Mutating an antibody Fv against a putative pterin-4-alpha-carbinolamine dehydratase

The target is a putative pterin-4-alpha-carbinolamine dehydratase from Alphaproteobacteria: MVEKIPADAWALMSSGLPAWKKLEGSDAIKRVIKFDNFNQAWGFMTRIALEAERINHHPEWLNIYGKVEVTLTTHECDGLSERDIILARFIDATVHEMTTNQEKEHA

The starting antibody, with VH and VL each numbered sequentially: VH: QVQLVQSGAEVKKPGSSVKVSCKASGYTSIVNITSWVRQAPGQGLEWIGGIDEDEDEINYNAKFQGRVTITVDKSTTTAYMELSSLRSEDTAVYFCARLVIDEDGYIDRVWGQGTTVTVSS VL: DIQMTQSPSSLSASVGDRVTITCKASQSISILLAWYQQKPGKAPKFLIYAADSLASGVPDRFSGSGSGTDFTLTISSLQPEDFATYFCQQLKTNQTTFGQGTKLEIK

Backbone model:
Amino acid sequence: MVEKIPADAWALMSSGLPAWKKLEGSDAIKRVIKFDNFNQAWGFMTRIALEAERINHHPEWLNIYGKVEVTLTTHECDGLSERDIILARFIDATVHEMTTNQEKEHA
Amino acid sequence: QVQLVQSGAEVKKPGSSVKVSCKASGYTSIVNITSWVRQAPGQGLEWIGGIDEDEDEINYNAKFQGRVTITVDKSTTTAYMELSSLRSEDTAVYFCARLVIDEDGYIDRVWGQGTTVTVSS
Amino acid sequence: DIQMTQSPSSLSASVGDRVTITCKASQSISILLAWYQQKPGKAPKFLIYAADSLASGVPDRFSGSGSGTDFTLTISSLQPEDFATYFCQQLKTNQTTFGQGTKLEIK
């Protein structure tokens, strides 16, 4: 059974997720990521999709060309759970990795 | 700098009540969460309850069987914990703690100095 | 309720030693674990949240690891001021609980 994360724990965990915004009225977090082109956006989404399937927790998302909007929530508890945090941390790490490689390529 | 100052030591008789205060000064945090924890002589830490002022949510340790009440006075930035029907095993140091998170990435849980409550006949 | 069991109950070590303290949860708490340091006659001090993240001002000789049920606190090079009792706390549920404590004595 997936339980809603207590407020104390959420406050601590979300402090490490500054790129994510809490949505009013839906108990969800959202991040918007922009890549230079579709190939990068699709590569990102593919990596996230594989991890999402591995942990059995999937995002709500929208892609338009290089832009990817990701929304995380846990429908089973009508709010945010530790699964949302785990996936958010993976997404942040993936963005960092891809941005760092991009900087090295253009340096 | 965040400081939590608690009310002074108390000596109580069994069956009475105690109300401990915890006043915050210099408190700047994006959350308003207060926890109460006690420590009996020579023992570990025991959670009593906590309050999230922003969500108006209060949670208590079920062990206290409805004997504890946590309240806040937002105008003075003071939290209170009242424990009723005191027993000798309620003798402990009572601590308040507040979560401090700011926009610059500061993360701490700040504790008051503790309030010694002694329950004896 | 989730029980938190610490090992060892006490230990002695010399300045400069690497020290490891463990905490075991009776059921999975993901990474929702905190560590505290308490010196005699003093209030606890917040050390670690989210199993591995240092609170502000905590020296980097302290580190945490683990997920699920098994967690460790490590002090890489013990200092005289590290003499204290250490507590873990699970933050997974609203009925949050502490471990019984581990007393660290300096030889």
């Amino acid at each position: 059974m997936v339980e809603k994360i207590p407020a104390d724990a959420w406050a601590l965990m979300s402090s490490g997720l500054p790129a994510w915004k809490k949505l009013e009225g839906s108990d969800a977090i959202k991040r918007v990521i922009k890549f230079d082109n579709f190939n990068q956006a699709w590569g990102f989404m593919t990596r996230i999709a594989l991890e999402a399937e591995r942990i059995n927790h999937h995002p709500e998302w929208l892609n338009i060309y290089g832009k990817v909007e990701v929304t995380l929530t846990t429908h089973e508890c009508d709010g945010l759970s530790e699964r949302d945090i785990i996936l958010a941390r993976f997404i942040d790490a993936t963005v960092h990795e891809m941005t760092t490689n991009q900087e090295k390529e253009h340096a | 700098q965040v400081q939590l100052v608690q009310s002074g030591a108390e000596v109580k008789k069994p069956g009475s009540s105690v109300k401990v205060s915890c006043k915050a000064s210099g408190y700047t945090s994006i959350v308003n969460i207060t926890s109460w924890v006690r420590q009996a002589p020579g023992q570990g830490l025991e959670w009593i309850g906590g309050i999230d002022e922003d969500e108006d949510e209060i949670n208590y340790n079920a062990k206290f069987q409805g004997r504890v009440t946590i309240t806040v006075d937002k105008s003075t930035t003071t939290a209170y914990m009242e424990l009723s029907s005191l027993r000798s095993e309620d003798t402990a140091v009572y601590f308040c703690a507040r979560l401090v998170i700011d926009e610059d990435g500061y993360i701490d849980r700040v504790w008051g100095q503790g309030t010694t409550v002694t329950v004896s006949s | 309720d989730i029980q938190m069991t610490q090992s060892p109950s006490s230990l002695s070590a010399s300045v400069g030693d690497r020290v490891t303290i463990t905490c075991k949860a009776s059921q999975s708490i993901s990474i929702l674990l905190a560590w505290y340091q308490q010196k005699p006659g003093k209030a606890p001090k917040f050390l670690i949240y989210a199993a591995d993240s240092l609170a502000s001002g905590v020296p980097d000789r302290f580190s945490g690891s683990g997920s699920g049920t098994d967690f460790t606190l490590t002090i890489s090079s013990l200092q005289p001021e590290d003499f204290a009792t250490y507590f873990c706390q699970q933050l997974k549920t609203n009925q949050t609980t502490f471990g019984q404590g581990t007393k660290l004595e300096i030889k």

Every structure and outcome here comes from computation, and none from a laboratory measurement.

In round 1, if VH Ile33→Phe and VL Lys92→Arg are introduced, binding is predicted to improve. In CDR-H1, Phe33 rests on target Ala7 and Asp8, as isoleucine does. In CDR-L3, Arg92 keeps lysine's salt bridge to target Glu82 and adds one to Glu3, plausibly because its broad guanidinium group can span neighbouring acids. Either mutation could supply the gain, and the double mutant becomes the incumbent, the design on which further mutations are made.

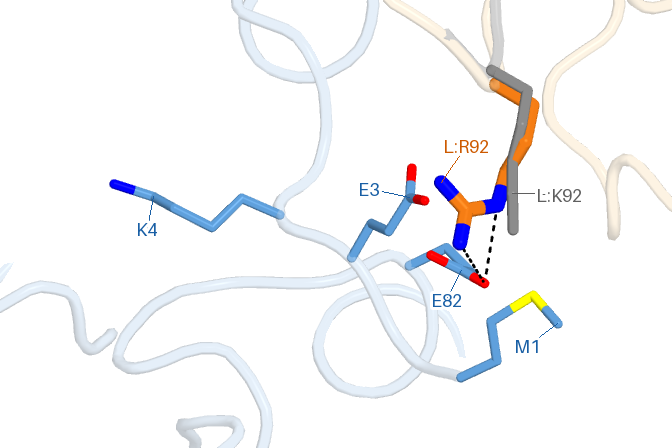
VL Lys92→Arg, with the old side chain gray, the new one orange, and target Met1, Glu3, Lys4 and Glu82 blue. The close-ups each come from a single predicted structure, whose polar contacts are dashed; only those that persist from model to model count as bonds in the text.

Engineered into the incumbent in round 2, VL Leu91→Phe loosens predicted binding. This CDR-L3 leucine touches target Asp8, while the ring also reaches Ala9 and Leu12. The added contacts do not explain the loss, a reminder that touching more of the target need not mean fitting it better. Leucine stays.

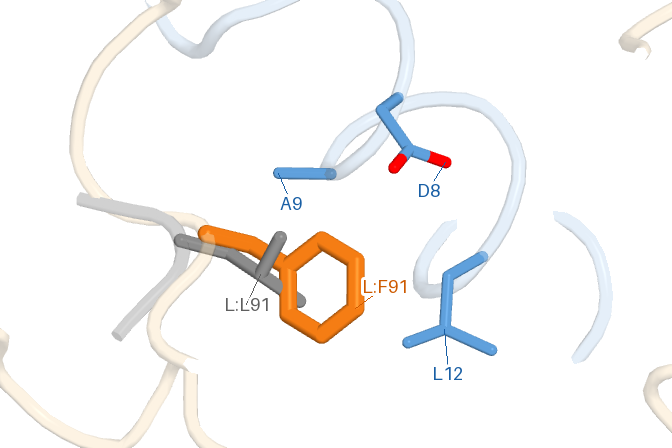
VL Leu91→Phe beside target Asp8, Ala9 and Leu12.

In round 3, predicted affinity for the VH Glu57→Ile variant stays about the same. The CDR-H2 glutamate only grazes target Ala7, and isoleucine makes no lasting contact. The position seems too peripheral for this loss of charge to matter, and the incumbent stands.

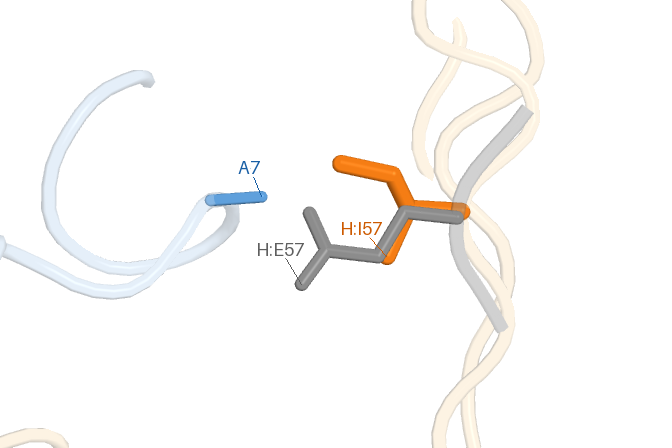
VH Glu57→Ile near target Ala7.

Round 4 combines VH Arg109→His with VL Ala50→Val, and the modelled variant seems to bind far less strongly than the incumbent. In CDR-H3, histidine gives up arginine's salt bridge to target Asp8 and lies against Leu12. In CDR-L2, valine keeps target Met13 and adds Arg89, while neighbouring VL Tyr49 leaves target Leu12 for Met13, Ser15 and Gly16. The lost charge pair or crowding by the branched valine could be responsible. Neither mutation is kept.

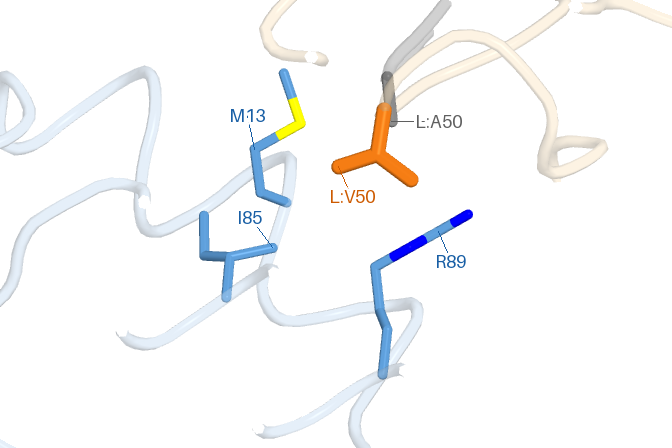
VL Ala50→Val with target Met13, Ile85 and Arg89.

In round 5, VL Arg92→His with VL Thr93→Val hardly alters computed binding. Histidine replaces the salt bridges to target Glu3 and Glu82 with a hydrogen bond to Glu82, and valine, like threonine, merely brushes target Pro6. A polar link to the acid may therefore be enough here. The incumbent is unchanged.

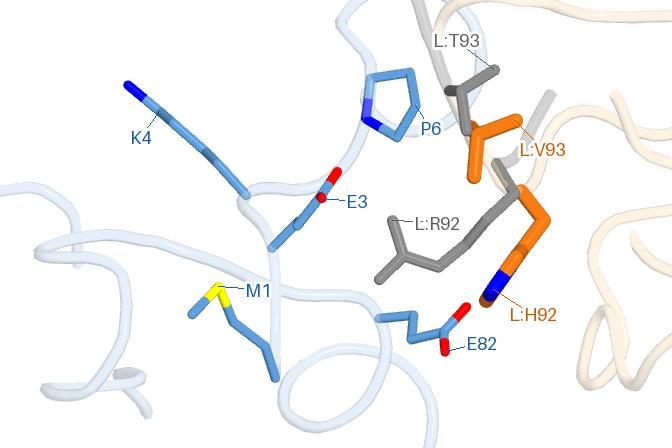
VL Arg92→His and Thr93→Val near target Glu3, Pro6 and Glu82.

Adding VH Leu99→Trp and VL Ala50→Tyr in round 6 is expected to make binding much weaker. In the incumbent, the CDR-H3 leucine sits against target Ala11 and Leu12, and the alanine against target Met13. The variant cannot be placed reliably on the target, so its contacts are unknown. One or both rings may be too bulky, and the pair is discarded.

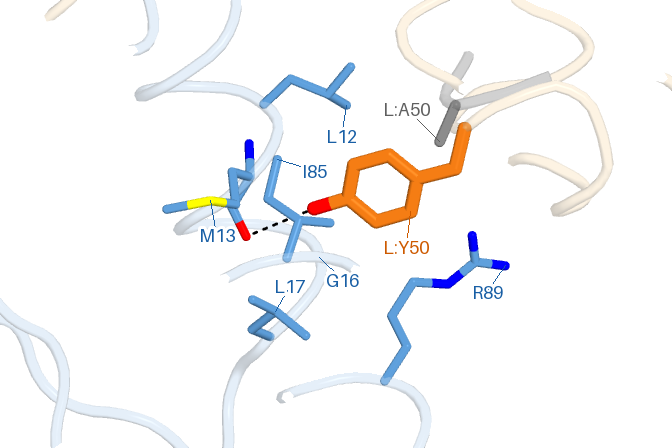
VL Ala50→Tyr with target Leu12, Met13, Ile85 and Arg89.

In round 7, if VL Ser30→Tyr and VL Leu91→Phe are introduced, predicted binding improves. In CDR-L1, serine meets only target Glu82, whereas tyrosine extends along that helix to Ile85 and Ile86, whose nonpolar side chains suit a ring. VL Phe91 exchanges leucine's contact with target Asp8 for Ala9 and Leu12. Because Phe91 alone hurts the same incumbent in round 2, the tyrosine is the likely source of the gain. Both mutations are carried forward.

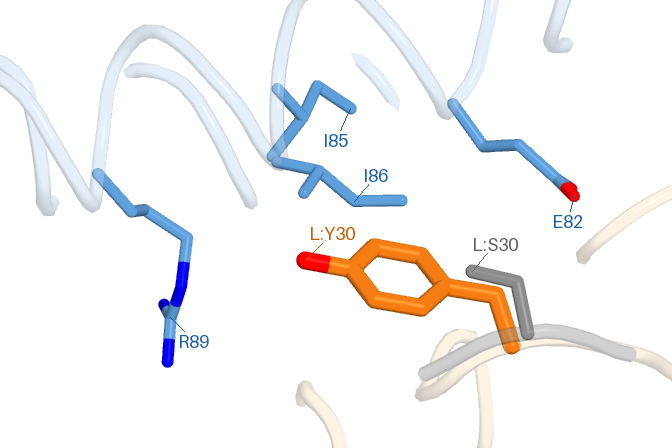
VL Ser30→Tyr beside target Glu82, Ile85, Ile86 and Arg89.

Engineered into the incumbent in round 8, VL Tyr49→Pro and VL Arg92→Pro greatly loosen modelled binding. They remove a framework ring that covers target Leu12 and the charge that pairs with target Glu82, and no trustworthy complex emerges. Proline also restricts the backbone and lacks an amide hydrogen, so local distortion may contribute. Both are dropped.

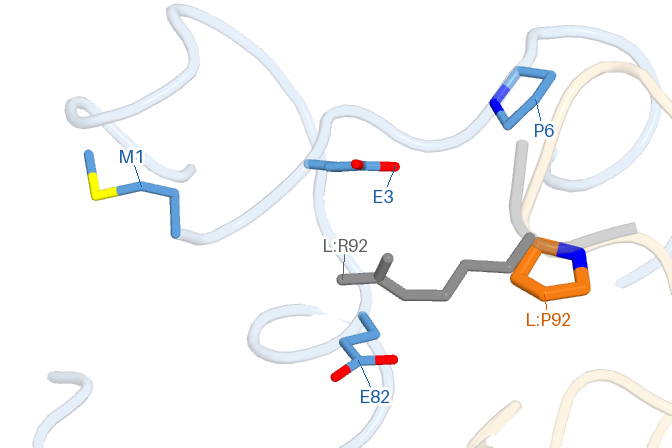
VL Arg92→Pro with target Met1, Glu3, Pro6 and Glu82.

In round 9, predicted affinity for the variant with VH Leu99→Asn and VL Leu32→Met is about level with the incumbent's. Asparagine trades nonpolar contact with target Leu12 for a hydrogen bond to Asp8. Methionine, in CDR-L1, keeps target Met13 and adds Ile5 and Glu82, while VL Tyr30 loses target Ile85. Gains and losses may cancel, and neither mutation is adopted.

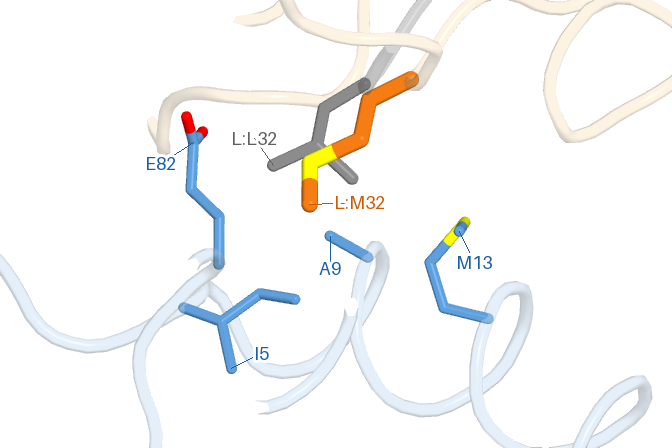
VL Leu32→Met among target Ile5, Ala9, Met13 and Glu82.

Round 10 restores starting residues with VL Tyr30→Ser and VL Arg92→Lys, and the modelled variant appears to bind less strongly. Lysine preserves the salt bridge to target Glu82, but serine only skims target Glu82 and Ile86 and no longer reaches Ile85. The contacts point to the missing ring, although the paired change cannot prove it. The incumbent remains.

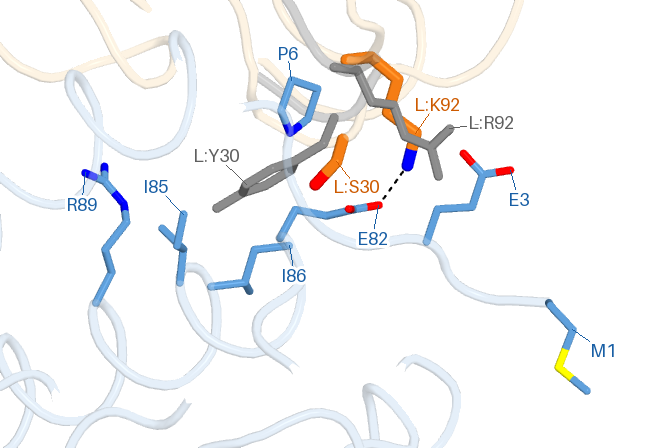
VL Tyr30→Ser and Arg92→Lys with target Glu3, Glu82, Ile85 and Ile86.

In round 11, VL Tyr30→Met sharply reduces predicted binding. Methionine retains target Glu82 but loses Ile85 and Ile86, and VL Ala50 comes away from target Met13. Hydrophobic character alone seems insufficient, perhaps because a flexible chain cannot cover the helix as a flat ring does. Tyrosine is retained.

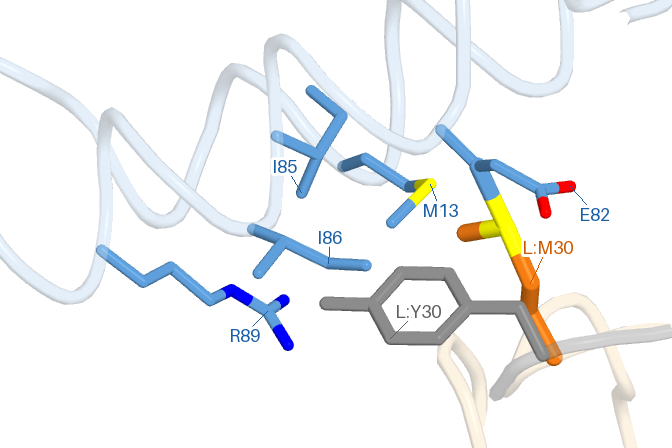
VL Tyr30→Met with target Met13, Glu82, Ile85 and Ile86.

Adding VL Tyr30→Ala in round 12 is expected to make binding far weaker. Alanine likewise touches target Glu82 without reaching Ile85 or Ile86, which supports the idea that covering these isoleucines matters. The contacts leave unclear why alanine and methionine cost more than the serine-containing pair of round 10. Tyrosine again stays.

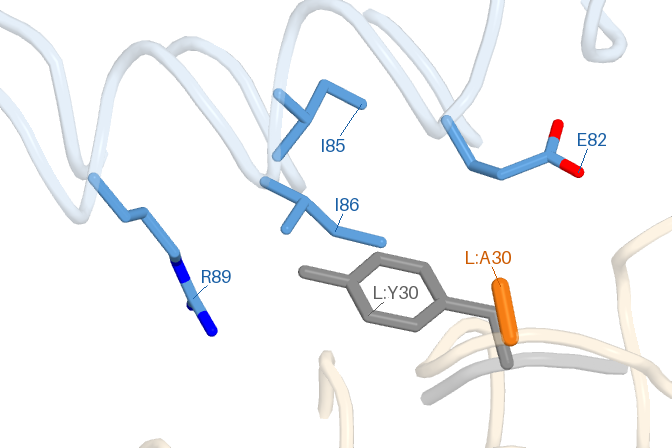
VL Tyr30→Ala beside target Glu82, Ile85, Ile86 and Arg89.

In round 13, if VH Val31→Ile and VL Ile31→Thr are introduced, computed binding weakens greatly. The incumbent's CDR-H1 valine scarcely meets target Ala11, while its CDR-L1 isoleucine leans on target Met13. A smaller, polar threonine may suit that methionine poorly, but the variant has no dependable placement from which to judge either mutation. The pair is set aside.

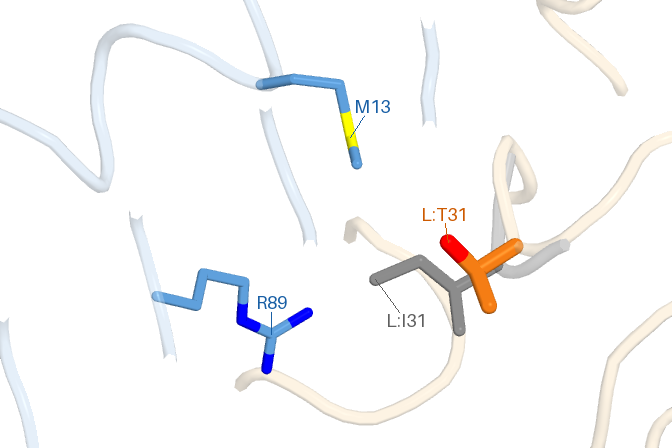
VL Ile31→Thr near target Met13 and Arg89.

Engineered into the incumbent in round 14, VL Leu32→Phe tightens predicted binding. Where leucine contacts target Met13, phenylalanine also reaches Ile5, Ala9, Glu82 and Ile85. VL Arg92 gains a hydrogen bond to the backbone of target Glu3 as well. The ring appears to fill a largely nonpolar space between the target's helices. As the only change, it earns the credit and joins the incumbent.

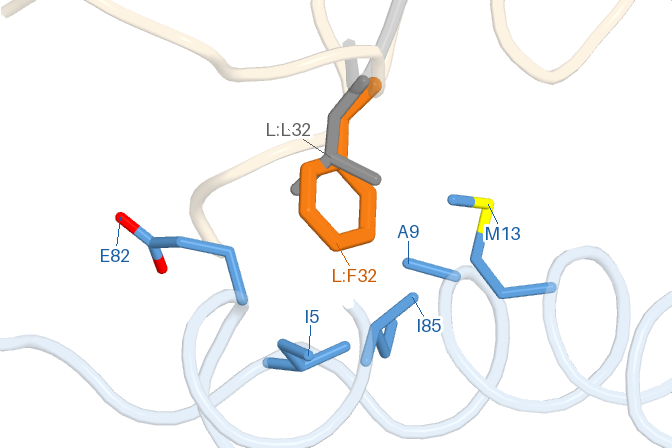
VL Leu32→Phe among target Ile5, Ala9, Met13, Glu82 and Ile85.

Round 15 tries VL Tyr30→Ser and VL Arg92→Lys on this new incumbent, and predicted affinity goes down steeply. Serine gives only glancing contact where tyrosine covers target Glu82, Ile85 and Ile86 and now hydrogen-bonds to Arg89. Lysine keeps the salt bridge to target Glu82 but lacks arginine's hydrogen bonds to the Glu3 and Lys4 backbone. The pair costs more than in round 10, possibly because there is now more to lose, and it is rejected.

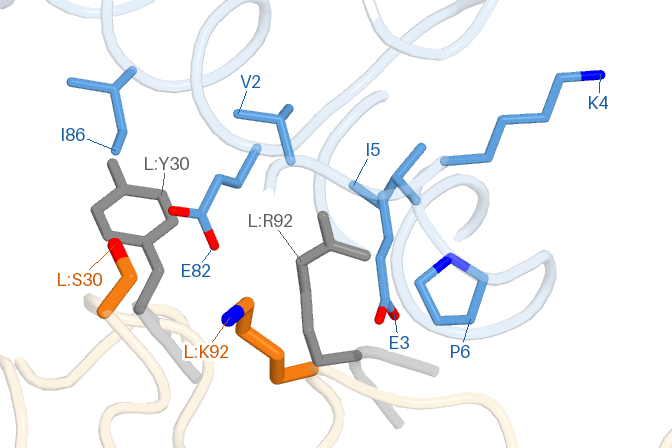
VL Arg92→Lys and Tyr30→Ser with target Glu3, Lys4, Glu82 and Ile86.

In round 16, the modelled variant with VH Phe33→Ile and VL Phe91→Leu seems to bind about as strongly as the incumbent. Isoleucine holds the same target residues as the VH ring, Ala7 and Asp8. Leucine makes only faint contact, whereas the VL ring presses on target Ala9, Leu12 and Met13. Taken together, these rings look dispensable, although each arrived in an improving round. With no gain from reverting them, both stay.

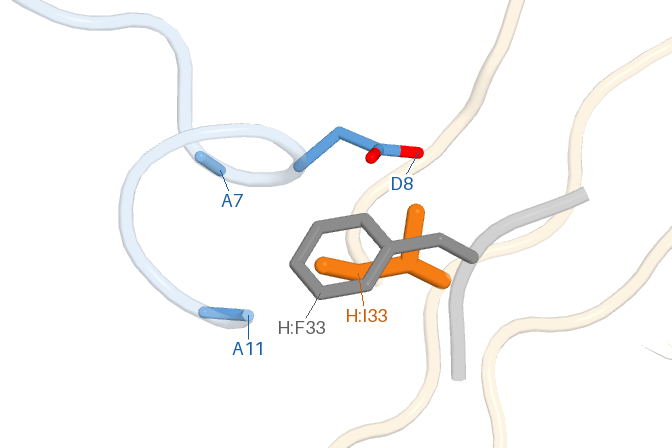
VH Phe33→Ile beside target Ala7, Asp8 and Ala11.

In round 17, VL Ala50→Phe with VL Phe91→Thr greatly reduces computed binding. Phe50 reaches beyond target Met13 to Leu12, Ile85 and Arg89, while Thr91 gives up target Ala9, Leu12 and Met13 for Asp8. The antibody settles in a different position, separating VL Tyr30 from target Ile85 and VL Ile31 from target Met13. Bulk at VL position 50 may force the move, though the threonine could contribute. Neither is kept.

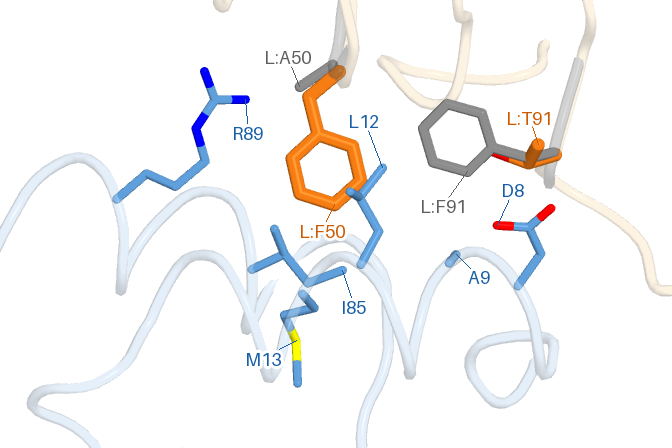
VL Ala50→Phe and Phe91→Thr, with the old binder overlaid on the new pose, near target Asp8, Leu12, Met13, Ile85 and Arg89.

The best design overall is the incumbent from round 14, carrying VH Ile33→Phe and VL Ser30→Tyr, Leu32→Phe, Leu91→Phe and Lys92→Arg. Its interface is modelled with confidence, and it is predicted to bind far better than the starting antibody.

Its sequence: VH: QVQLVQSGAEVKKPGSSVKVSCKASGYTSIVNFTSWVRQAPGQGLEWIGGIDEDEDEINYNAKFQGRVTITVDKSTTTAYMELSSLRSEDTAVYFCARLVIDEDGYIDRVWGQGTTVTVSS VL: DIQMTQSPSSLSASVGDRVTITCKASQSIYIFLAWYQQKPGKAPKFLIYAADSLASGVPDRFSGSGSGTDFTLTISSLQPEDFATYFCQQFRTNQTTFGQGTKLEIK

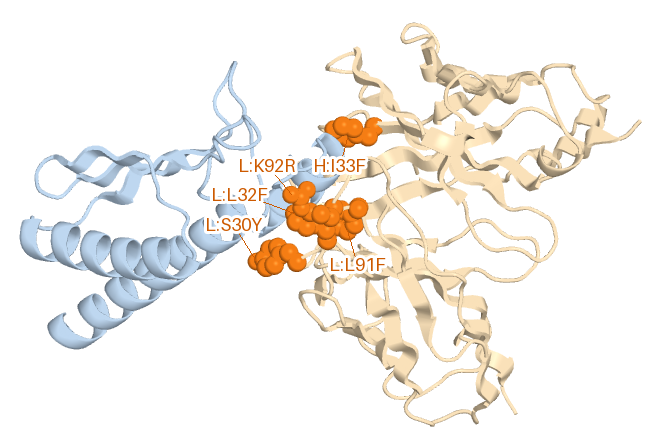
The final complex, with the target pale blue, the binder pale orange and side chains that differ from the start as orange spheres.

Against this target, the predictions favor aromatic rings in CDR-L1 laid over the nonpolar faces of the helices. The clearest evidence supports tyrosine at VL position 30, covering target Ile85 and Ile86, and phenylalanine at VL position 32, lodged among target Ile5, Ala9, Met13 and Ile85. At VL position 92 they favor a polar partner for target Glu82. Arginine also reaches the nearby target backbone, though a histidine-containing variant does about as well on an earlier incumbent.

Around target Leu12 and Met13, the favored design keeps nonpolar contact from VL Ile31, Tyr49 and Ala50 and from VH Leu99 and Ile101, while VH position 33 and VL position 91 jointly accept rings or aliphatic side chains. The predictions argue against replacing VL Tyr30. Less certainly, because the evidence comes from paired mutations, they also disfavor enlarging VL Ala50, tryptophan at VH position 99, losing VH Arg109, threonine at VL position 31, and proline in place of contacting residues.